Biochemist: The target is rhodanese-like protein P15 from Pseudomonadota: MTKSVRNLAPQDAFHFLQKNPQAVLIDVRSEMEFLFVGHPKEALTIPWRDDPDWEINPDFLCRVRRATSLNRPVLLICRSGHRSLEAGQYLQANGFSAVYNVAHGFEGDLNDQHRRSSLNGWRFDGLPWEQI

The starting minibinder is: SFRRLRAELWARFKEAAAELLALLEAGRFLPGDVFTFEDEDGSGFEAEAREGSVVLAFRLAEPDNPEDAGRPSSVVIASPETLKAILREFLAR

Structure prediction before any mutation:
């Protein structure tokens, strides 16, 4: 039985977290992105890939299981939604029953001038975020 | 190998971050100044000092969106005090 990871727009993901205190938001971006670019307020950081190797983090599942449980909703966010979708599919394959992807991620898609946070994304929507 | 090259990039990022932090702590990063770090593959960052803020542009490793071509960047505006805090945290890890 295969479940699709459900996409939520950033505002819907934020409202979901407000309505469901047992849910967790996990930022799967690199440590550098989390620190330097900023991150959603109260997100846990568990990188799916990180510097220097840029390989799938072998501890990812273990760290997610420590942060929550298989039956609690897990919302995943990355830069623009692709890494977090991949990580979400991995979690579903490993027994997580309620996995959601934040569409467009934290920074959102590139515009025609190769800049982010001008079309969509958590930061573009004005949702709570911080730089440390 | 690819892993070895990424490890060398990481070390150079740490060195560049330490250099920028030292400039900030010494009061030697003033409005109009630009600090640039760029590795041979184009990864890096640029910081531009302004009145009361720093504009920081990152070029980070992809693969967040495999269809992103060109030069993806993340632009952040922070106070000098916020940037110092970020750099200290990064260097402590």
């Amino acid at each position: 039985m295969t479940k699709s990871v459900r996409n939520l727009a950033p505002q819907d993901a934020f409202h979901f977290l407000q309505k469901n205190p047992q849910a967790v938001l996990i930022d799967v971006r690199s440590e550098m992105e989390f620190l330097f670019v900023g991150h959603p307020k109260e997100a846990l950081t568990i990188p799916w890939r990180d510097d220097p190797d840029w390989e799938i983090n072998p501890d990812f599942l273990c760290r997610v299981r420590r942060a929550t449980s298989l039956n609690r909703p897990v919302l995943l966010i990355c830069r623009s939604g692709h890494r977090s979708l991949e990580a979400g599919q991995y979690l579903q394959a490993n027994g997580f029953s309620a996995v959601y992807n934040v569409a467009h991620g934290f920074e959102g898609d590139l515009n025609d001038q190769h800049r982010r946070s001008s079309l969509n994304g958590w930061r573009f929507d004005g949702l709570p975020w911080e730089q440390i | 190998s690819f892993r070895r090259l990424r490890a060398e990039l990481w070390a150079r990022f740490k060195e560049a971050a330490a250099e920028l932090l030292a400039l900030l702590e010494a009061g030697r990063f003033l409005p109009g100044d630009v600090f640039t770090f760029e590795d041979e593959d184009g990864s890096g960052f640029e910081a531009e000092a302004r009145e009361g803020s720093v504009v920081l542009a990152f070029r980070l490793a992809e693969p967040d969106n495999p269809e992103d071509a060109g030069r993806p960047s993340s632009v952040v505006i922070a106070s000098p005090e916020t940037l110092k805090a970020i750099l200290r945290e990064f260097l402590a890890r």

Structural biologist: All structures and binding outcomes here are predictions, with no experiments behind them.

Biochemist: What does p.Phe58Arg do to the binder?

Structural biologist: Predicted affinity decreases sharply. Phe58, on strand 3, rests against target Phe36 and Val37, whereas the arginine variant cannot be placed reliably. A charge probably suits this hydrophobic patch poorly.

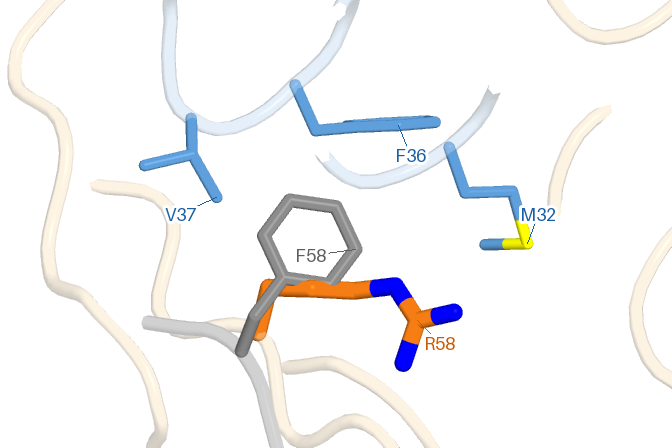
The p.Phe58Arg site, with the old side chain gray, the new one orange, and target Met32, Phe36 and Val37 blue. The close-ups each come from a single predicted structure, whose polar contacts are dashed; the text goes by what most predictions agree on, which may be fewer bonds.

Biochemist: And p.Thr82Tyr, in helix 2?

Structural biologist: It comes out behind in the prediction. Thr82 lies against target Gln131, and with tyrosine no dependable binding arrangement emerges. The ring may be too bulky there.

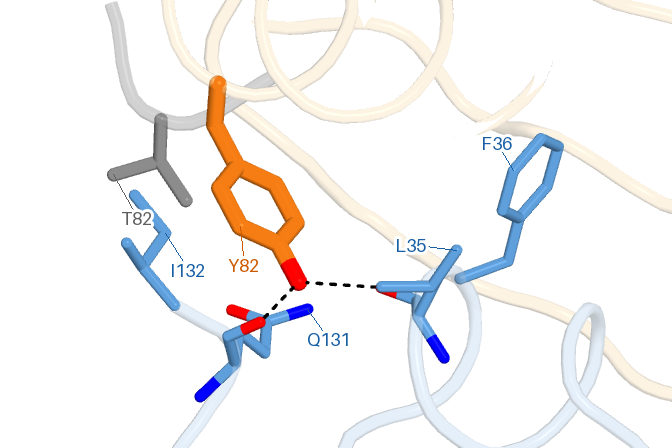
Mutation p.Thr82Tyr beside target Leu35, Phe36, Gln131 and Ile132.

Biochemist: What about p.Leu9Ile/p.Val76Asn?

Structural biologist: Predicted affinity increases, so this becomes the parent for subsequent variants. In helix 1, Ile9 touches target Pro52, where leucine had no steady contact. On strand 4, Asn76 keeps valine's contact with target Val37 and adds hydrogen bonds to target Gln131 and the Phe36 backbone. The amide plausibly helps, but neither mutation is tested alone.

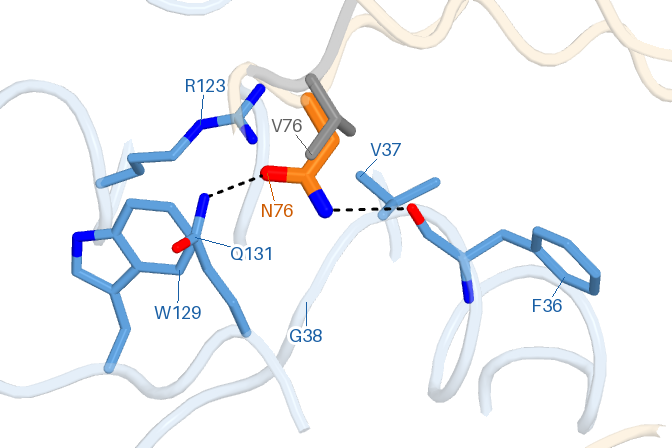
Mutation p.Val76Asn among target residues including Phe36, Val37 and Gln131.

Biochemist: How does p.Ile9Leu/p.Phe90Val compare with that parent?

Structural biologist: It comes out ahead in the prediction and is carried forward. The restored Leu9 meets target Asp51 as well as Pro52. In helix 2, Phe90 touched target Met32, Leu35 and Phe36; valine keeps only Phe36, which binder Phe13 now also reaches. A smaller side chain may let the helices settle better, though the two mutations' effects cannot be separated.

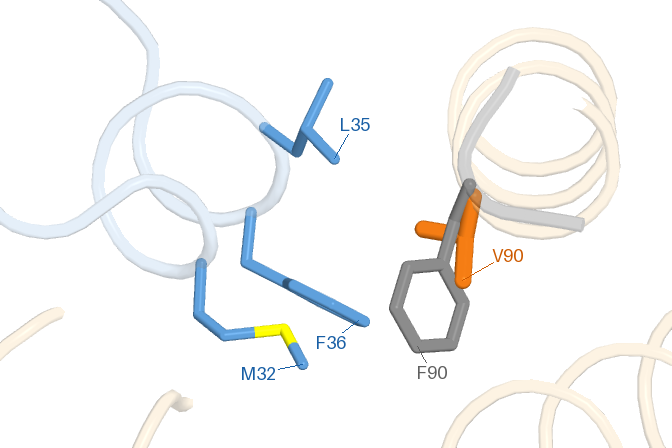
Mutation p.Phe90Val with target Met32, Leu35 and Phe36.

Biochemist: What happens with p.Glu62Ser?

Structural biologist: Predicted affinity increases, making this the parent. The loop glutamate lay against target Trp54, which serine only grazes. The binder shifts, bringing its Phe2, Leu5 and Leu60 against target Asp50, Asp53 and Asp51, respectively. Removing a negative charge near this acidic loop may favor the new position.

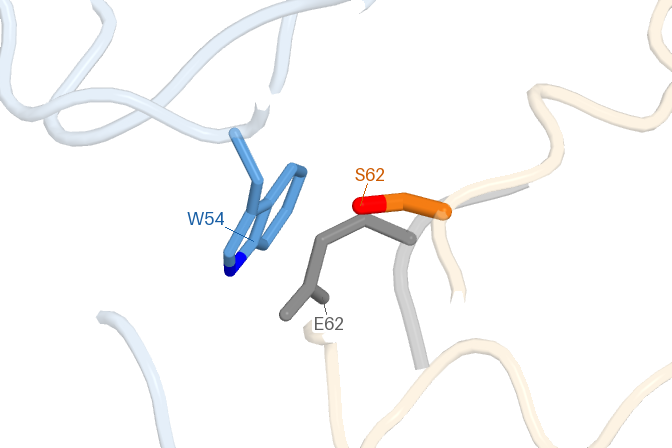
Mutation p.Glu62Ser beside target Trp54.

Biochemist: And p.Leu9Tyr/p.Leu56Met?

Structural biologist: That pair falls far behind in the prediction. Tyr9 retains leucine's contacts with target Met32, Asp51 and Pro52, and Met56, on strand 3, still meets target Phe36. However, binder Leu5 loses target Asp53, and binder Phe45 loses Phe36. The new shapes may disturb neighboring packing, with either mutation responsible.

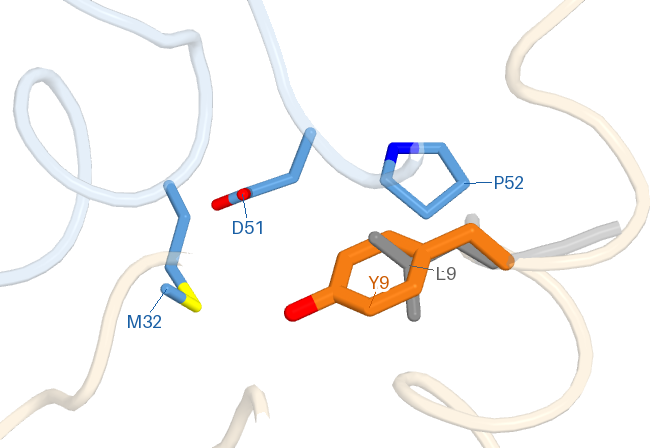
Mutation p.Leu9Tyr with target Met32, Asp51 and Pro52.

Biochemist: How does p.Phe13Leu/p.Ala78Ile fare?

Structural biologist: Predicted affinity is about unchanged, so the parent stays. Although the binder shifts, Leu13 in helix 1 touches target Met32 and Phe36 as phenylalanine did. Loop residue 78 trades a backbone hydrogen bond to target Gln131 for packing against it. In this pairing, position 13 seems to manage without a ring.

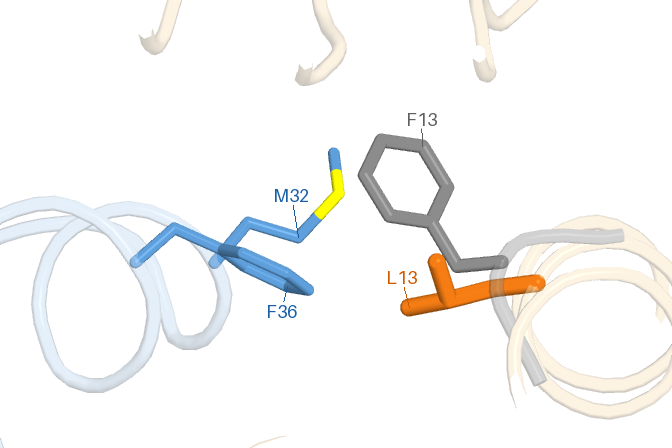
Mutation p.Phe13Leu beside target Met32 and Phe36.

Biochemist: What about p.Phe2Leu/p.Phe13Asn, both in helix 1?

Structural biologist: Predicted affinity decreases steeply, and the modelled placement becomes unreliable. In the parent, Phe2 lies against target Asp50, Asn57 and Pro58, while Phe13 covers target Met32 and Phe36. Asparagine probably suits that greasy surface badly, but losing the ring at position 2 could also matter.

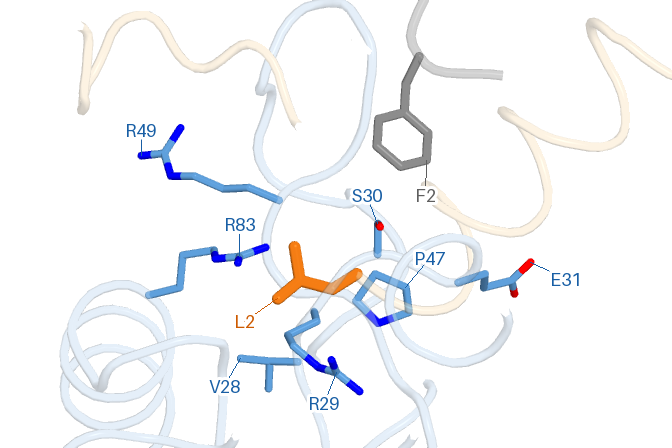
Mutation p.Phe2Leu, overlaid on the parent's pose, with target residues including Glu31, Pro47 and Arg49.

Biochemist: And p.Leu5Arg, on the same helix?

Structural biologist: It comes out about level in the prediction and is not kept. Leucine's packing against target Pro52 and Asp53 gives way to a salt bridge with Asp53, apparently an even exchange.

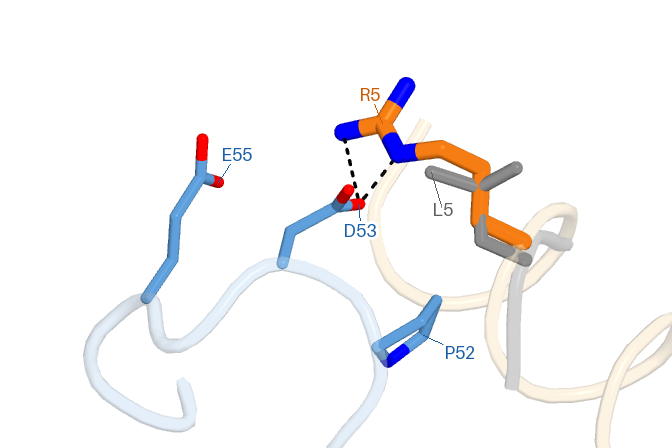
Mutation p.Leu5Arg near target Pro52, Asp53 and Glu55.

Biochemist: What does p.Asp41Gly do?

Structural biologist: Predicted affinity decreases. This loop aspartate only brushes target Pro52, and glycine has no steady contact, so direct contacts explain little. Added flexibility might contribute; elsewhere, binder Glu67 loses its hold on target Arg79.

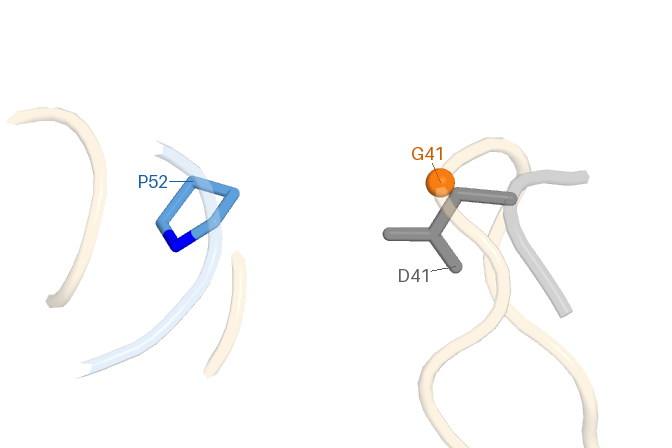
Mutation p.Asp41Gly near target Pro52.

Biochemist: How about p.Leu5His?

Structural biologist: It comes out behind the parent in the prediction. Histidine keeps leucine's contacts with target Pro52 and Asp53 and adds a hydrogen bond to Asp53, so the local picture does not explain the result. The cost may lie elsewhere, as binder Asp64 and Asn65 leave target Trp54.

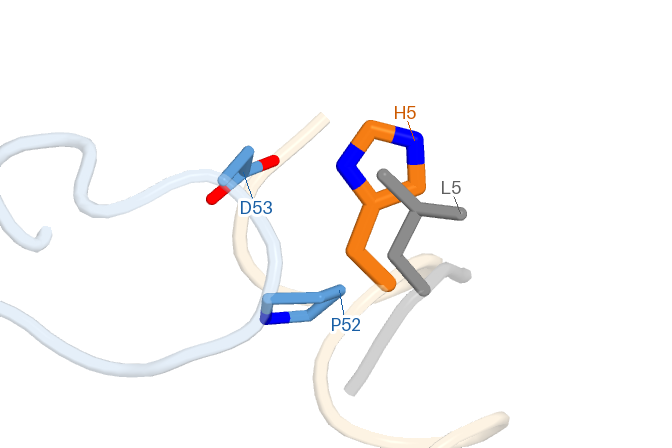
Mutation p.Leu5His with target Pro52 and Asp53.

Biochemist: And p.Asp68Gly/p.Leu87Phe?

Structural biologist: There is a large decrease in predicted affinity. Loop residue 68 loses its backbone hydrogen bond to target Arg79. In helix 2, Phe87 presses against target Phe36, which leucine scarcely reached. Glycine may loosen the loop, or the ring may crowd the interface.

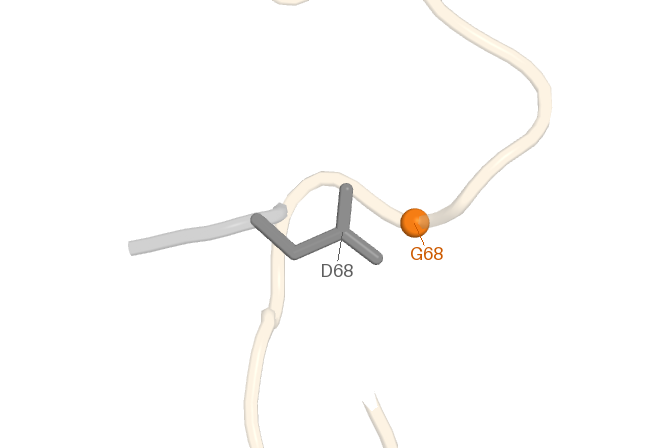
Mutation p.Asp68Gly, with the parent overlaid on the new pose and no target residue close enough to draw.

Biochemist: What comes of p.Asn65Asp?

Structural biologist: Predicted affinity decreases. This loop residue leaves target Trp54 and forms salt bridges with target Arg79 and Arg116, while binder Glu67 loses its Arg79 contacts. The new charge pairs may come at the expense of a better loop arrangement.

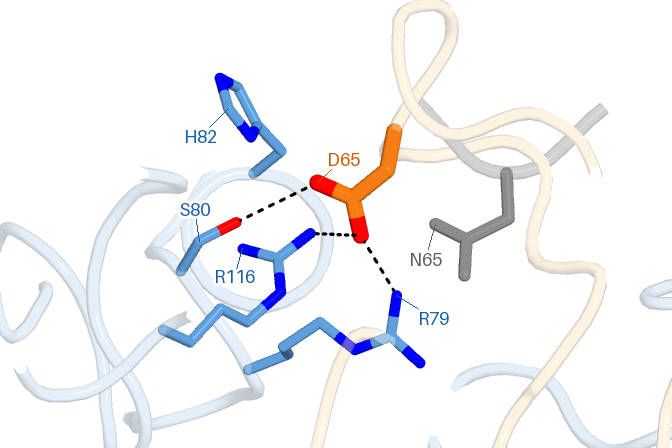
Mutation p.Asn65Asp, with the parent overlaid on the new pose, near target Arg79, Ser80, His82 and Arg116.

Biochemist: And in combination, as p.Asn65Asp/p.Glu89Arg?

Structural biologist: The prediction puts it far behind the parent. Asp65 again lacks asparagine's packing against target Trp54, and here only skims target Ser80 and His82. In helix 2, Arg89 touches target Leu35 just as glutamate did. The charge reversal may add a penalty, but these contacts do not show why.

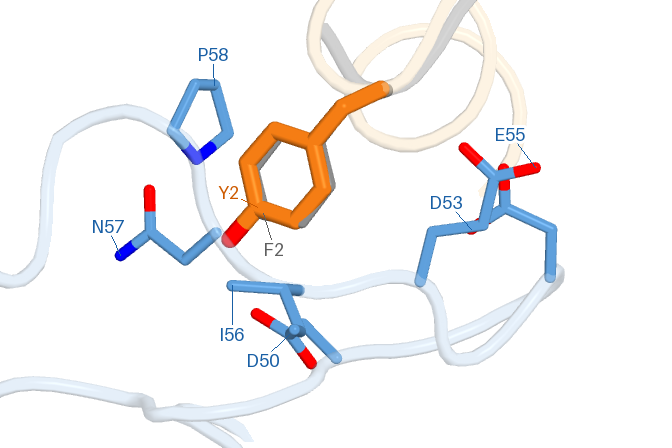
Mutation p.Phe2Tyr with target Asp50, Asn57 and Pro58.

Biochemist: Set that pair aside for a moment: what about p.Phe2Tyr?

Structural biologist: Predicted affinity decreases greatly. Tyrosine meets the same target residues as phenylalanine, Asp50, Asn57 and Pro58, so those contacts leave the drop unexplained. The hydroxyl might alter how helix 1 sits, since binder Leu9 loses target Met32.

Biochemist: How does p.Phe13Glu/p.Ala69Ile fare?

Structural biologist: It lands far behind in the prediction. The binder shifts, and Glu13 keeps target Met32 but loses Phe36 and sits near the like charge of target Asp51. Loop residue 69 loses alanine's faint contacts with target Leu110 and Arg116. Repulsion and lost hydrophobic cover are plausible causes, though neither mutation is isolated.

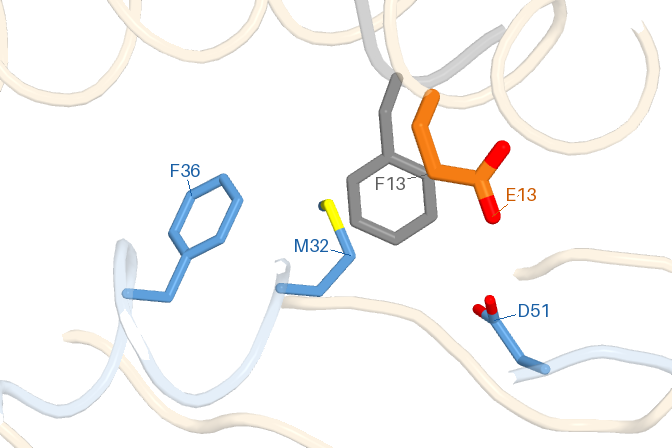
Mutation p.Phe13Glu with target Met32, Phe36 and Asp51.

Biochemist: Returning to p.Asn65Asp/p.Glu89Arg, what happens away from those sites?

Structural biologist: Its large decrease in predicted affinity comes with wider rearrangement. Binder Asp68 gains a salt bridge to target Arg79, but binder Leu5 loses target Asp53, and binder Asp64 loses target Trp54.

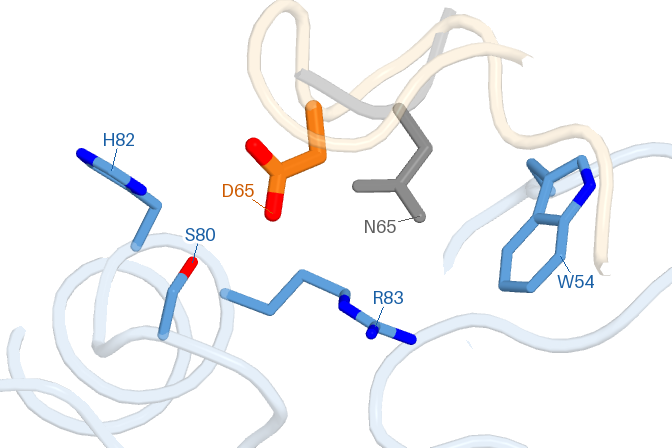
Mutation p.Asn65Asp with target Trp54, Ser80, His82 and Arg83.

Biochemist: What about p.Glu67Leu/p.Ser74Glu?

Structural biologist: Predicted affinity holds roughly steady, and the parent stays. Loop residue Glu67 hydrogen-bonds along target Arg79 to His82 and pairs with target Arg83; leucine merely grazes target Leu110. On strand 4, Glu74 keeps the backbone hydrogen bond to target Arg123 and adds a salt bridge to target Arg115. That may compensate, or the lost network may be worth less than it looks.

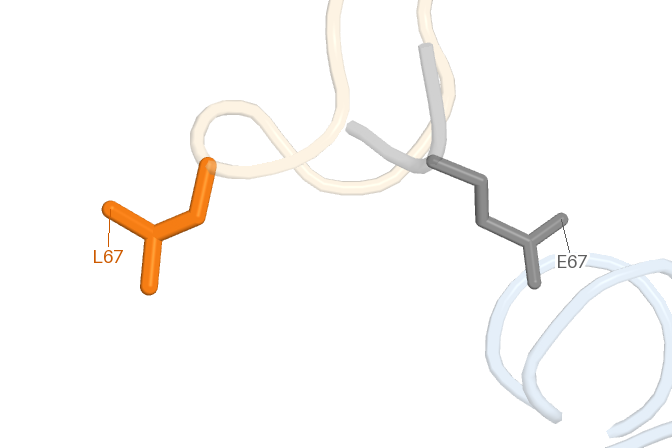
Mutation p.Glu67Leu, with the parent overlaid on the new pose and no target residue close enough to draw.

Biochemist: Which design is best overall?

Structural biologist: The one carrying p.Glu62Ser/p.Val76Asn/p.Phe90Val, far ahead of the start in the prediction: SFRRLRAELWARFKEAAAELLALLEAGRFLPGDVFTFEDEDGSGFEAEAREGSVVLAFRLASPDNPEDAGRPSSVNIASPETLKAILREVLAR

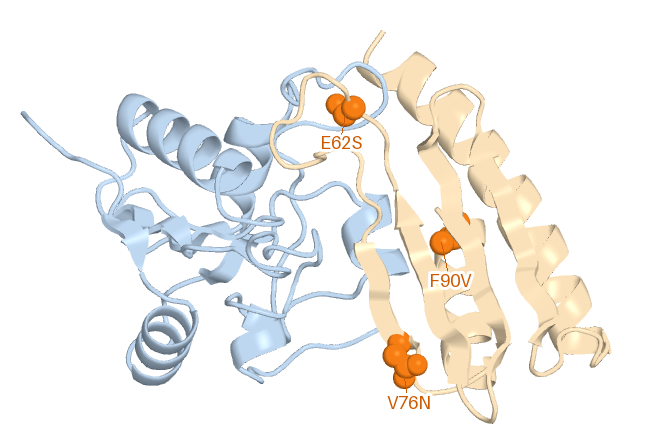
The final complex, with the target pale blue, the binder pale orange, and side chains differing from the start as orange spheres.

Biochemist: What does this target want from a binder?

Structural biologist: The predictions favor hydrophobic cover over target Met32, Leu35, Phe36 and Val37, supplied by binder Leu9, Phe13, Leu56, Phe58 and a compact Val90. Along the target's acidic loop, they favor binder Phe2, leucine or arginine at 5, and serine over glutamate at 62. Strand 4, including Asn76, adds backbone hydrogen bonds to target Arg123 and Gln131.

They disfavor arginine at binder position 58, tyrosine at 2 or 82, histidine at 5, glycine at 41 and aspartate at 65. Paired mutations also argue, less directly, against polar residues at 13 and extra bulk at 9 or 87. An added hydrogen bond or salt bridge does not by itself ensure higher predicted affinity.